A tryptophan, flanked on neighbouring strands by aromatic, aliphatic and acidic side chains, marked the binding site on the target, a Helicobacter protein containing a lysozyme inhibitor LprI N-terminal domain. The binder was a 122-residue nanobody, numbered here sequentially and not by an antibody scheme. All structures and outcomes were computed, and none was confirmed by experiment.

Target sequence: MLDSQKSWLKTREKCESKECLKELLQHRIKELQNYTAHTGNVWLGTYELQQNLYFGWFKIQKCDTNNICEIKYEAILNKSEFNDMHICGEVLMKLEIKNNNKAIAYYDGEEKCRLNLELNKNGILITEQKPKDCYMGCGAGTEISVNSLYRKE

Starting binder: QVQLQESGGGLVQAGGSLRLSCAASGRTSDNYAMGWFRQAPGKEREFVAAVFLSSGRTYNADSVKGRFTISRDNAKNTVSLQMNSLKPEDTAVYYCAAVDKNYGTGDQKNYWGQGTQVTVSS

A model of the two together, with the target as the first chain:
Amino acid sequence: MLDSQKSWLKTREKCESKECLKELLQHRIKELQNYTAHTGNVWLGTYELQQNLYFGWFKIQKCDTNNICEIKYEAILNKSEFNDMHICGEVLMKLEIKNNNKAIAYYDGEEKCRLNLELNKNGILITEQKPKDCYMGCGAGTEISVNSLYRKE
Amino acid sequence: QVQLQESGGGLVQAGGSLRLSCAASGRTSDNYAMGWFRQAPGKEREFVAAVFLSSGRTYNADSVKGRFTISRDNAKNTVSLQMNSLKPEDTAVYYCAAVDKNYGTGDQKNYWGQGTQVTVSS
Repeated sequence: MLDSQKSWLKTREKCESKECLKELLQHRIKELQNYTAHTGNVWLGTYELQQNLYFGWFKIQKCDTNNICEIKYEAILNKSEFNDMHICGEVLMKLEIKNNNKAIAYYDGEEKCRLNLELNKNGILITEQKPKDCYMGCGAGTEISVNSLYRKE
Repeated sequence: QVQLQESGGGLVQAGGSLRLSCAASGRTSDNYAMGWFRQAPGKEREFVAAVFLSSGRTYNADSVKGRFTISRDNAKNTVSLQMNSLKPEDTAVYYCAAVDKNYGTGDQKNYWGQGTQVTVSS
């Protein structure tokens, strides 16, 4: 995708008329639409984990032609020490799909966090969180469950 | 301030069903969840079920999974707990709970109802 975008931009610079530019843009729009429609995005969907006192879920949606998607996170943690609920959500992040089974989620809020994701046929794994103590604006004690499978619904 | 009012408790035979309701009033935020906890005599309060009011997603404790269903009615600011296949072990005071995330950073407030008694007889 990125290489084809750079190539297209070079071709656009050679257009010398409005008619040339219109045709080039229309063709490019069809190419991008067909690519998205025919490849299908296996990352799209909702993924959840329920483990002990934690319940968390991700929703991956609105993927564009550059393999950038919206990803939302919500979680609840029942703190046994205080017998109360601690909620995290809705955390909005950007997901960059790197290949057919790897992606990186970016949180650029009050702190900057990166989550490494792996896709398999049953769901996603968060294989790494950088920095390790990232709270994603949720406050201390609401942590993503690294190396646990969030199952696709 | 959020105020919570439970209803629907009572006496029921084992194997029976009961539906609890919790009405929330007062100011709420977009990051709002409601749920149920219960406390049996001589035991610590334990989590039963919760719903995220933003997404509508639900979560049940393992001990009640498959038997209890939490649901919400956004129009009435209520959540309900449908309890099926009740067992004597479900006997407890059931508390409605809500959590509201204050605007600004990370602070959260938990709100509790007065509780409603559920008694399951053998």

## Variant 1: position 59

The edit was tyrosine 59 to aspartate, in the binder's CDR2, where the tyrosine lay against target Gln50 and Phe55. Its predicted effect on binding was unfavorable, and it was dropped. Aspartate kept Phe55 but lost Gln50, and its charge probably suited the aromatic neighbour poorly.

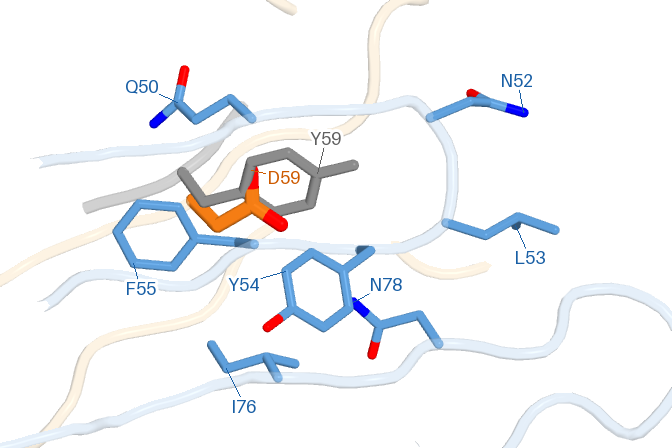
Tyrosine 59 to aspartate near target Gln50 and Phe55, with the old side chain gray, the new one orange and target residues blue. The close-ups each come from a single predicted structure, whose polar contacts are dashed; only those that persist from model to model count as bonds in the text.

## Variant 2: position 59

Tyrosine 59 to alanine removed the same ring from target Gln50 and Phe55. This binder outperformed the running best in predicted binding and replaced it. Alanine touched target Phe55 and Trp57, and the binder repositioned, bringing its Tyr32 and Ala33 against target Ile87 and its Phe47 against Phe55. A small nonpolar residue apparently allowed a better fit, despite lost polar contacts with target Glu48 and Glu74.

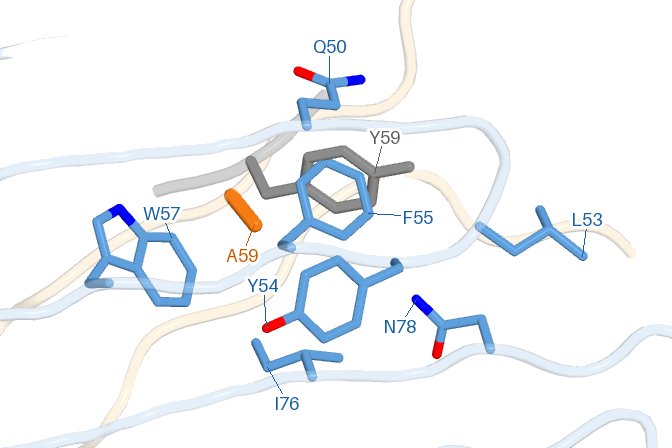
Tyrosine 59 to alanine near target Gln50, Phe55 and Trp57.

## Variant 3: position 108

Glutamine 108 to asparagine shortened a CDR3 residue that touched target His86 and Ile87 and hydrogen-bonded to the Ile87 backbone. The variant was expected to bind about as tightly as the running best and was not kept. Asparagine lost the packing but preserved the hydrogen bond, which may have mattered more.

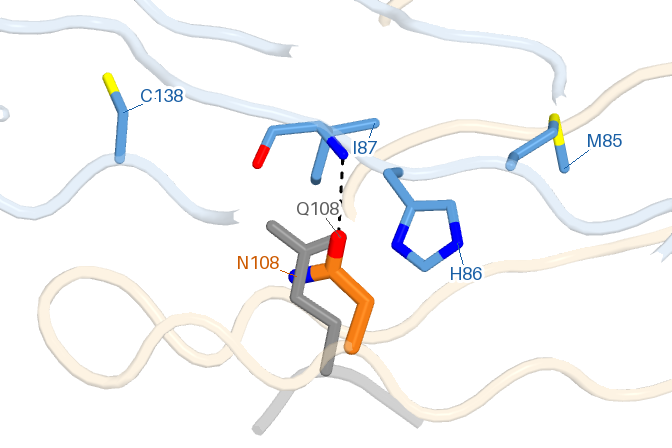
Glutamine 108 to asparagine near target His86 and Ile87.

## Variant 4: positions 32 and 99

The edits were tyrosine 32 to arginine and valine 99 to tyrosine. In CDR1, Tyr32 had touched target Ile87 and Gly89 and hydrogen-bonded to the backbone of Gly89 and Glu90; in CDR3, Val99 had touched target Met85 and Ile87. The predicted effect was neutral, and neither edit was retained. Arginine only grazed Ile87, and the new tyrosine kept Met85 alone. Fresh contacts with Met85 from binder Ala50 and Gln108 may have compensated.

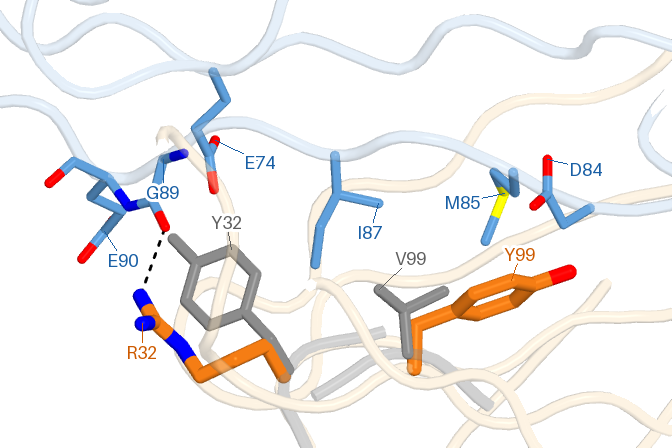
Tyrosine 32 to arginine and valine 99 to tyrosine near target Met85, Ile87, Gly89 and Glu90.

## Variant 5: positions 55 and 102

Serine 55 to arginine was paired with asparagine 102 to glycine. The serine had hydrogen-bonded to target Glu74, and the asparagine to the backbone of target Cys138. This binder fell below the running best in predicted binding and was discarded. Both hydrogen bonds disappeared. Arginine formed a salt bridge with target Glu90 but approached target Lys59 and Lys72, so repulsion may have offset that gain.

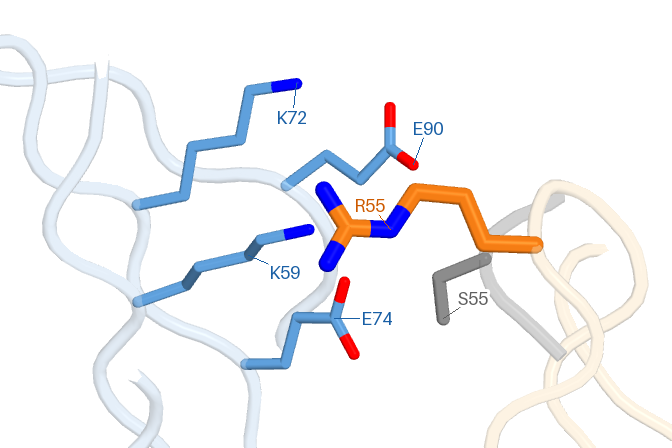
Serine 55 to arginine near target Lys59, Lys72, Glu74 and Glu90.

## Variant 6: positions 54 and 55

The edits were serine 54 to leucine and serine 55 to valine, in CDR2. The first serine had brushed target Glu90, and the second had hydrogen-bonded to target Glu74. The variant was expected to bind far more weakly than the running best and was rejected. It could not be placed reliably on the target, so its contacts were unknown. Larger nonpolar groups plausibly fitted badly beside the glutamates.

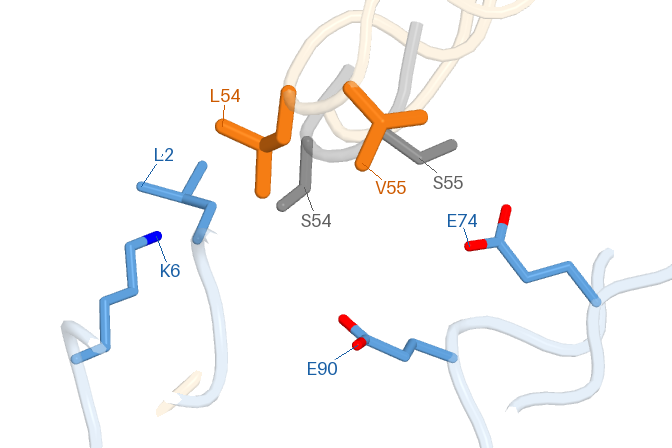
Serine 54 to leucine and serine 55 to valine near target Glu74 and Glu90.

## Variant 7: position 57

Arginine 57 to glutamine neutralized a CDR2 residue that lay against target Trp57 and formed salt bridges with target Glu74 and Glu153. The predicted effect on binding was neutral, so arginine stayed. Glutamine kept only the tryptophan contact, suggesting that the salt bridges added little net benefit in this design.

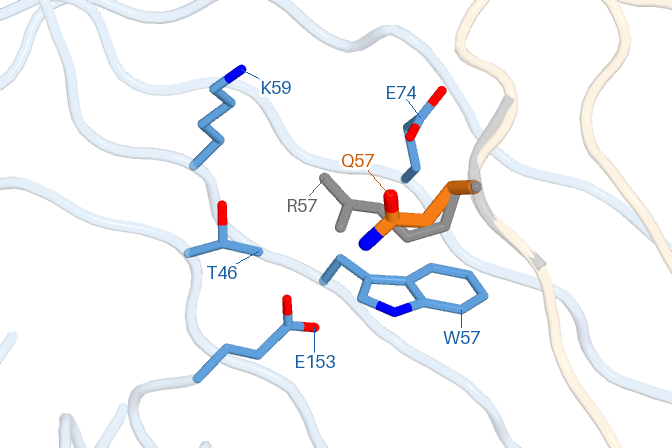
Arginine 57 to glutamine near target Trp57, Glu74 and Glu153.

## Variant 8: position 102

Asparagine 102 to glutamine lengthened the CDR3 residue that hydrogen-bonded to the backbone of target Cys138. This binder roughly matched the running best in predicted binding and was not adopted. Glutamine made no persistent contact, so that bond appeared dispensable. In hindsight, Arg55 was the likelier liability in variant 5.

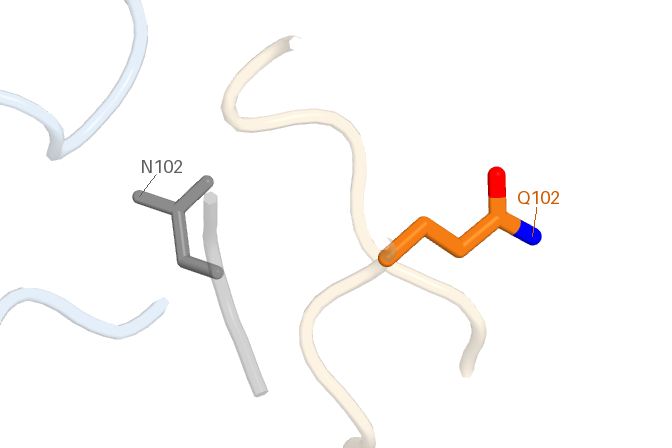
Asparagine 102 to glutamine, with the old binder overlaid on the new pose and no target residue near enough to draw.

## Variant 9: position 110

Asparagine 110 to tyrosine enlarged a CDR3 residue that touched target Asp84 and hydrogen-bonded to the backbone of target Met85. The variant was expected to bind more weakly than the running best and was dropped. Tyrosine kept those contacts and added packing against Met85, so the local contacts did not explain the decline. A backbone hydrogen bond from binder Asn60 to target Gln50 was lost, but neutral variants had lost it too.

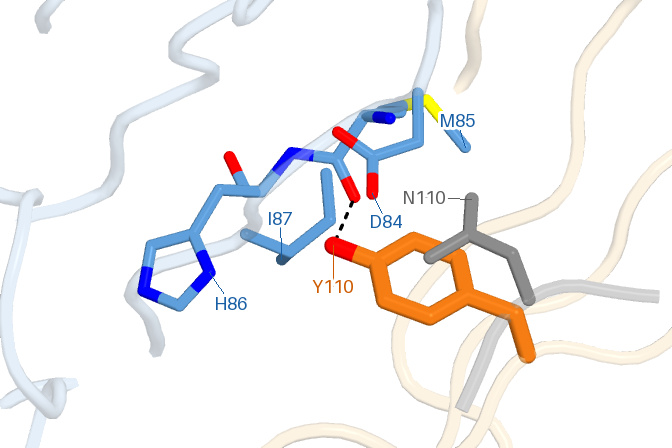
Asparagine 110 to tyrosine near target Asp84 and Met85.

## Variant 10: positions 53 and 108

Leucine 53 to tryptophan was combined with glutamine 108 to asparagine. The leucine, in CDR2, had no lasting contact with the target; the glutamine had touched target His86 and Ile87 and hydrogen-bonded to the Ile87 backbone. The predicted effect was favorable, and both edits entered the running best. Asparagine kept His86 and the hydrogen bond, while binder Phe37 reached target Ser80 and binder Lys101 reached Ile87. Because Asn108 alone had been neutral, the tryptophan probably contributed, although it made no persistent contact that could explain how.

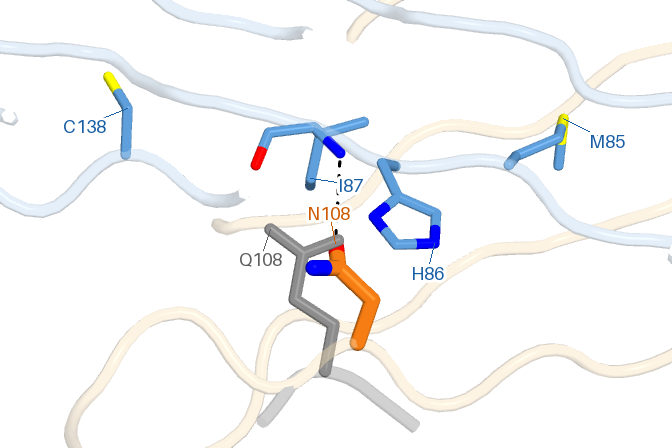
Glutamine 108 to asparagine near target Met85, His86 and Ile87.

## Variant 11: positions 52 and 59

The edits were phenylalanine 52 to isoleucine and alanine 59 to isoleucine. The CDR2 phenylalanine had spanned target Trp57, Glu74, Ala75, Ile76 and Ile87, and the alanine had touched target Phe55 and Trp57. This binder underperformed the running best in predicted binding and was set aside. Binder Ile52 lost Ala75 and Ile87, while Ile59 added Ile76. Losing the broad ring may have been costly, though neither edit was isolated.

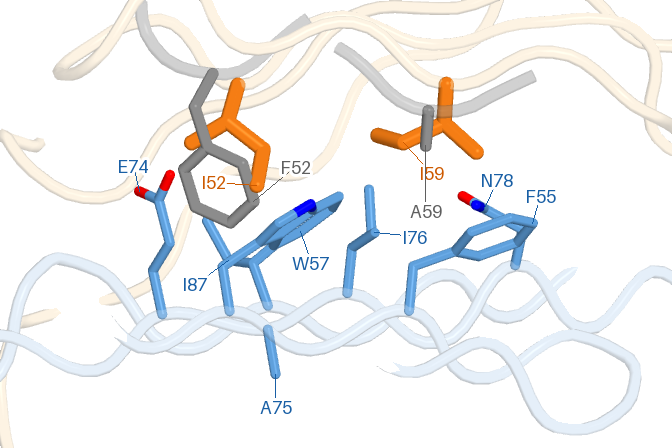
Phenylalanine 52 and alanine 59, each to isoleucine, near target Phe55, Trp57, Ile76 and Ile87.

## Variant 12: positions 57 and 110

Arginine 57 to glutamine was paired with asparagine 110 to aspartate. The arginine had touched target Trp57 and formed a salt bridge with Glu153; the asparagine had touched target Asp84 and Met85 and hydrogen-bonded to the Met85 backbone. The variant was expected to bind far more weakly than the running best and was rejected. Glutamine traded its predecessor's contacts for target Glu74. Aspartate kept the hydrogen bond but placed a negative charge beside Asp84. Since Gln57 had been tolerated earlier, this repulsion was the likelier cause.

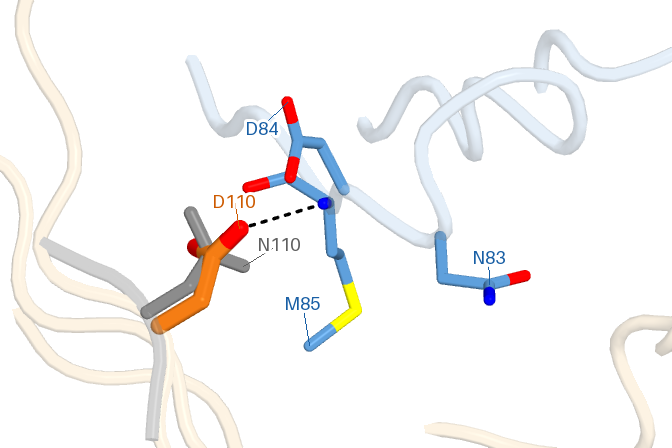
Asparagine 110 to aspartate near target Asn83, Asp84 and Met85.

## Variant 13: positions 59 and 106

The edits were alanine 59 to histidine and glycine 106 to aspartate. The alanine had rested against target Phe55 and Trp57, whereas the CDR3 glycine had no regular partner. The predicted effect was strongly unfavorable, and both were discarded. Histidine hydrogen-bonded to target Gln50 and kept Phe55 but lost Trp57, a placement reminiscent of the original tyrosine. Aspartate touched target Gly139. Either renewed bulk at 59 or reduced loop flexibility at 106 could have been responsible.

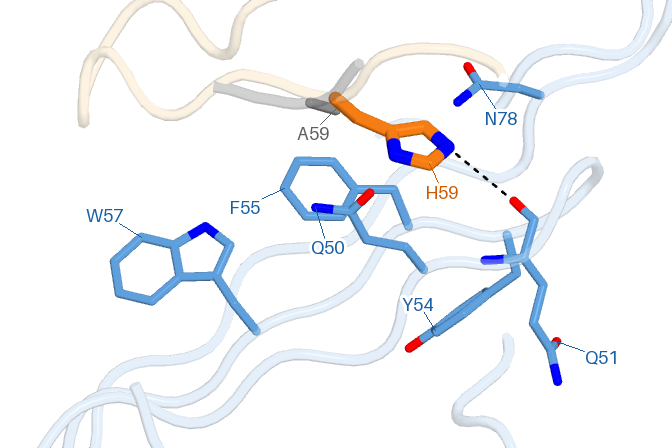
Alanine 59 to histidine near target Gln50, Phe55 and Trp57.

## Variant 14: positions 99 and 110

Valine 99 to isoleucine accompanied asparagine 110 to serine. The valine had touched target Met85 and Ile87; the asparagine had touched target Asp84 and Met85 and hydrogen-bonded to the Met85 backbone. This binder fell far below the running best in predicted binding and was dropped. Isoleucine kept the valine's partners, but serine disengaged, and binder Trp112 lost its hold on target Asn83. Serine was possibly too short to anchor this strand, although its effect was not isolated.

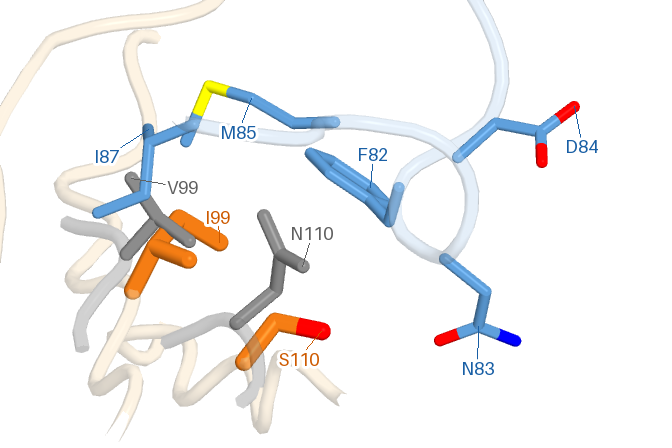
Valine 99 to isoleucine and asparagine 110 to serine near target Asp84, Met85 and Ile87.

## Variant 15: position 33

Alanine 33 to leucine enlarged a CDR1 residue that only grazed target Ile76, Met85 and Ile87. The variant was expected to bind more weakly than the running best and was not kept. Leucine pressed against these residues and binder Arg45 reached target Asn83, but binder Phe37 lost target Ser80, and binder Trp112 lost its hydrogen bond to the Asn83 backbone. The added bulk may have disturbed the framework's fit.

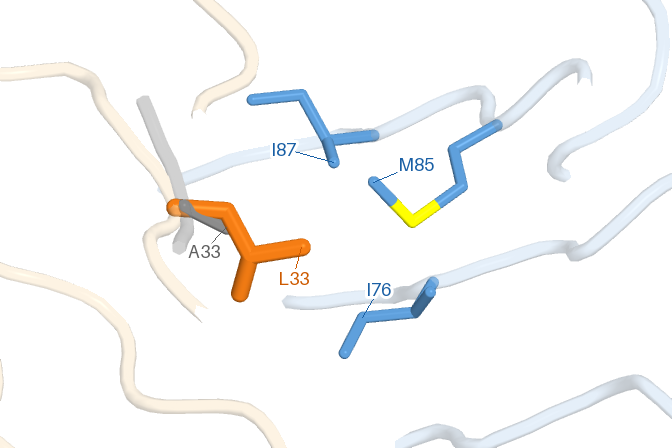
Alanine 33 to leucine near target Ile76, Met85 and Ile87.

## Variant 16: positions 31 and 33

The edits were asparagine 31 to glutamine and alanine 33 to valine, both in CDR1. The asparagine had lightly touched target Ile87 and Gly89, and the alanine target Ile76, Met85 and Ile87. The predicted effect was unfavorable, and neither was retained. Glutamine hydrogen-bonded to the Gly89 backbone and valine met Ile87, but binder Phe37 again lost target Ser80, and binder Asn108 lost target His86. This was consistent with crowding at 33, without excluding a role for Gln31.

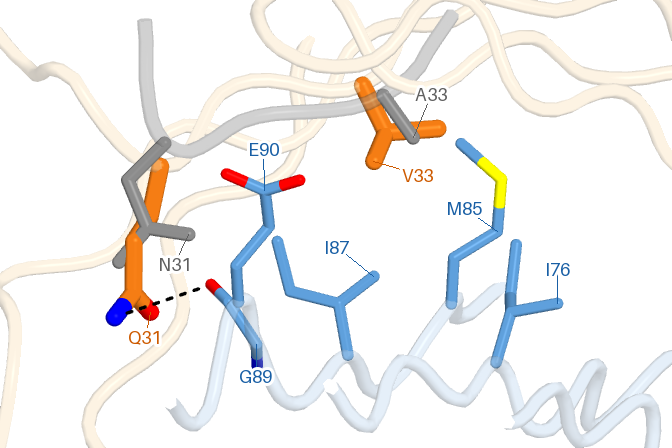
Asparagine 31 to glutamine and alanine 33 to valine near target Ile76, Met85, Ile87 and Gly89.

## Variant 17: positions 59 and 108

Alanine 59 to proline was combined with asparagine 108 to glutamine. The alanine had touched target Phe55 and Trp57; the asparagine had touched target His86 and hydrogen-bonded to the Ile87 backbone. This binder outperformed the running best in predicted binding and succeeded it. Proline added target Ile76 to the alanine's partners, and the binder settled differently, with its Phe37 on target Ile87 and its Phe47 on Ile76. Glutamine now hydrogen-bonded to the backbone of target Gly89 and Glu90 and, through its own backbone, to Gly137. The compact ring and longer amide may both have suited this arrangement, and their contributions were not separated.

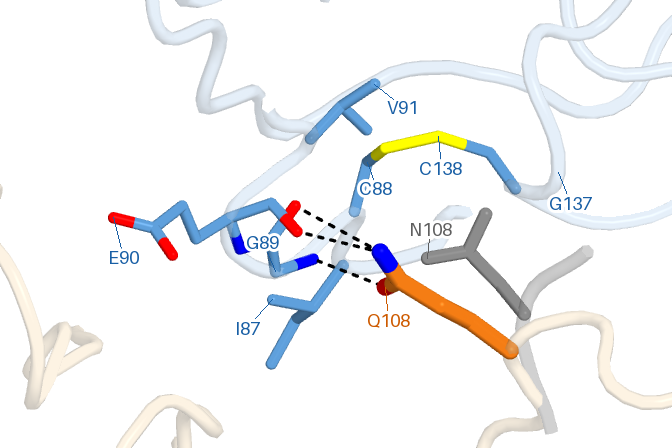
Asparagine 108 to glutamine near target Ile87, Gly89, Glu90 and Gly137, with the old binder overlaid on the new pose.

## The resulting design

Variant 17 was the best overall, with a confidently modelled interface and far better predicted binding than the start. It differed from the starting binder only by leucine 53 to tryptophan and tyrosine 59 to proline, since position 108 had returned to glutamine.

Final binder: QVQLQESGGGLVQAGGSLRLSCAASGRTSDNYAMGWFRQAPGKEREFVAAVFWSSGRTPNADSVKGRFTISRDNAKNTVSLQMNSLKPEDTAVYYCAAVDKNYGTGDQKNYWGQGTQVTVSS

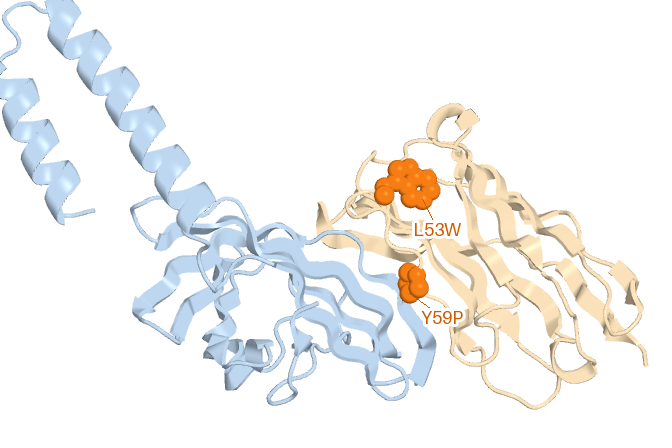
The final complex, with the target pale blue, the binder pale orange and side chains differing from the start as orange spheres.

## What the predictions favored

The predictions favored nonpolar cover for target Phe55, Trp57, Ile76, Met85 and Ile87, supplied by binder Phe37, Phe47, Phe52 and Val99 together with a compact alanine or proline at 59. Tryptophan at binder position 53 appeared helpful for reasons the contacts left unclear.

Around this core, they favored small polar serines at binder positions 54 and 55, facing target Glu90 and Glu74, and neutral amides bonded to the target backbone between Met85 and Glu90: asparagine at 110, and glutamine or asparagine at 108. The charge of binder Arg57 and the hydrogen bond of binder Asn102 seemed less important.

The predictions argued against extra bulk at binder position 33, aspartate or large rings at 59, and replacing the serine pair with hydrophobic residues. They also disfavored designs that replaced binder Phe52 or Asn110, or that set like charges together, whether a positive group near target Lys59 and Lys72 or a negative one beside target Asp84.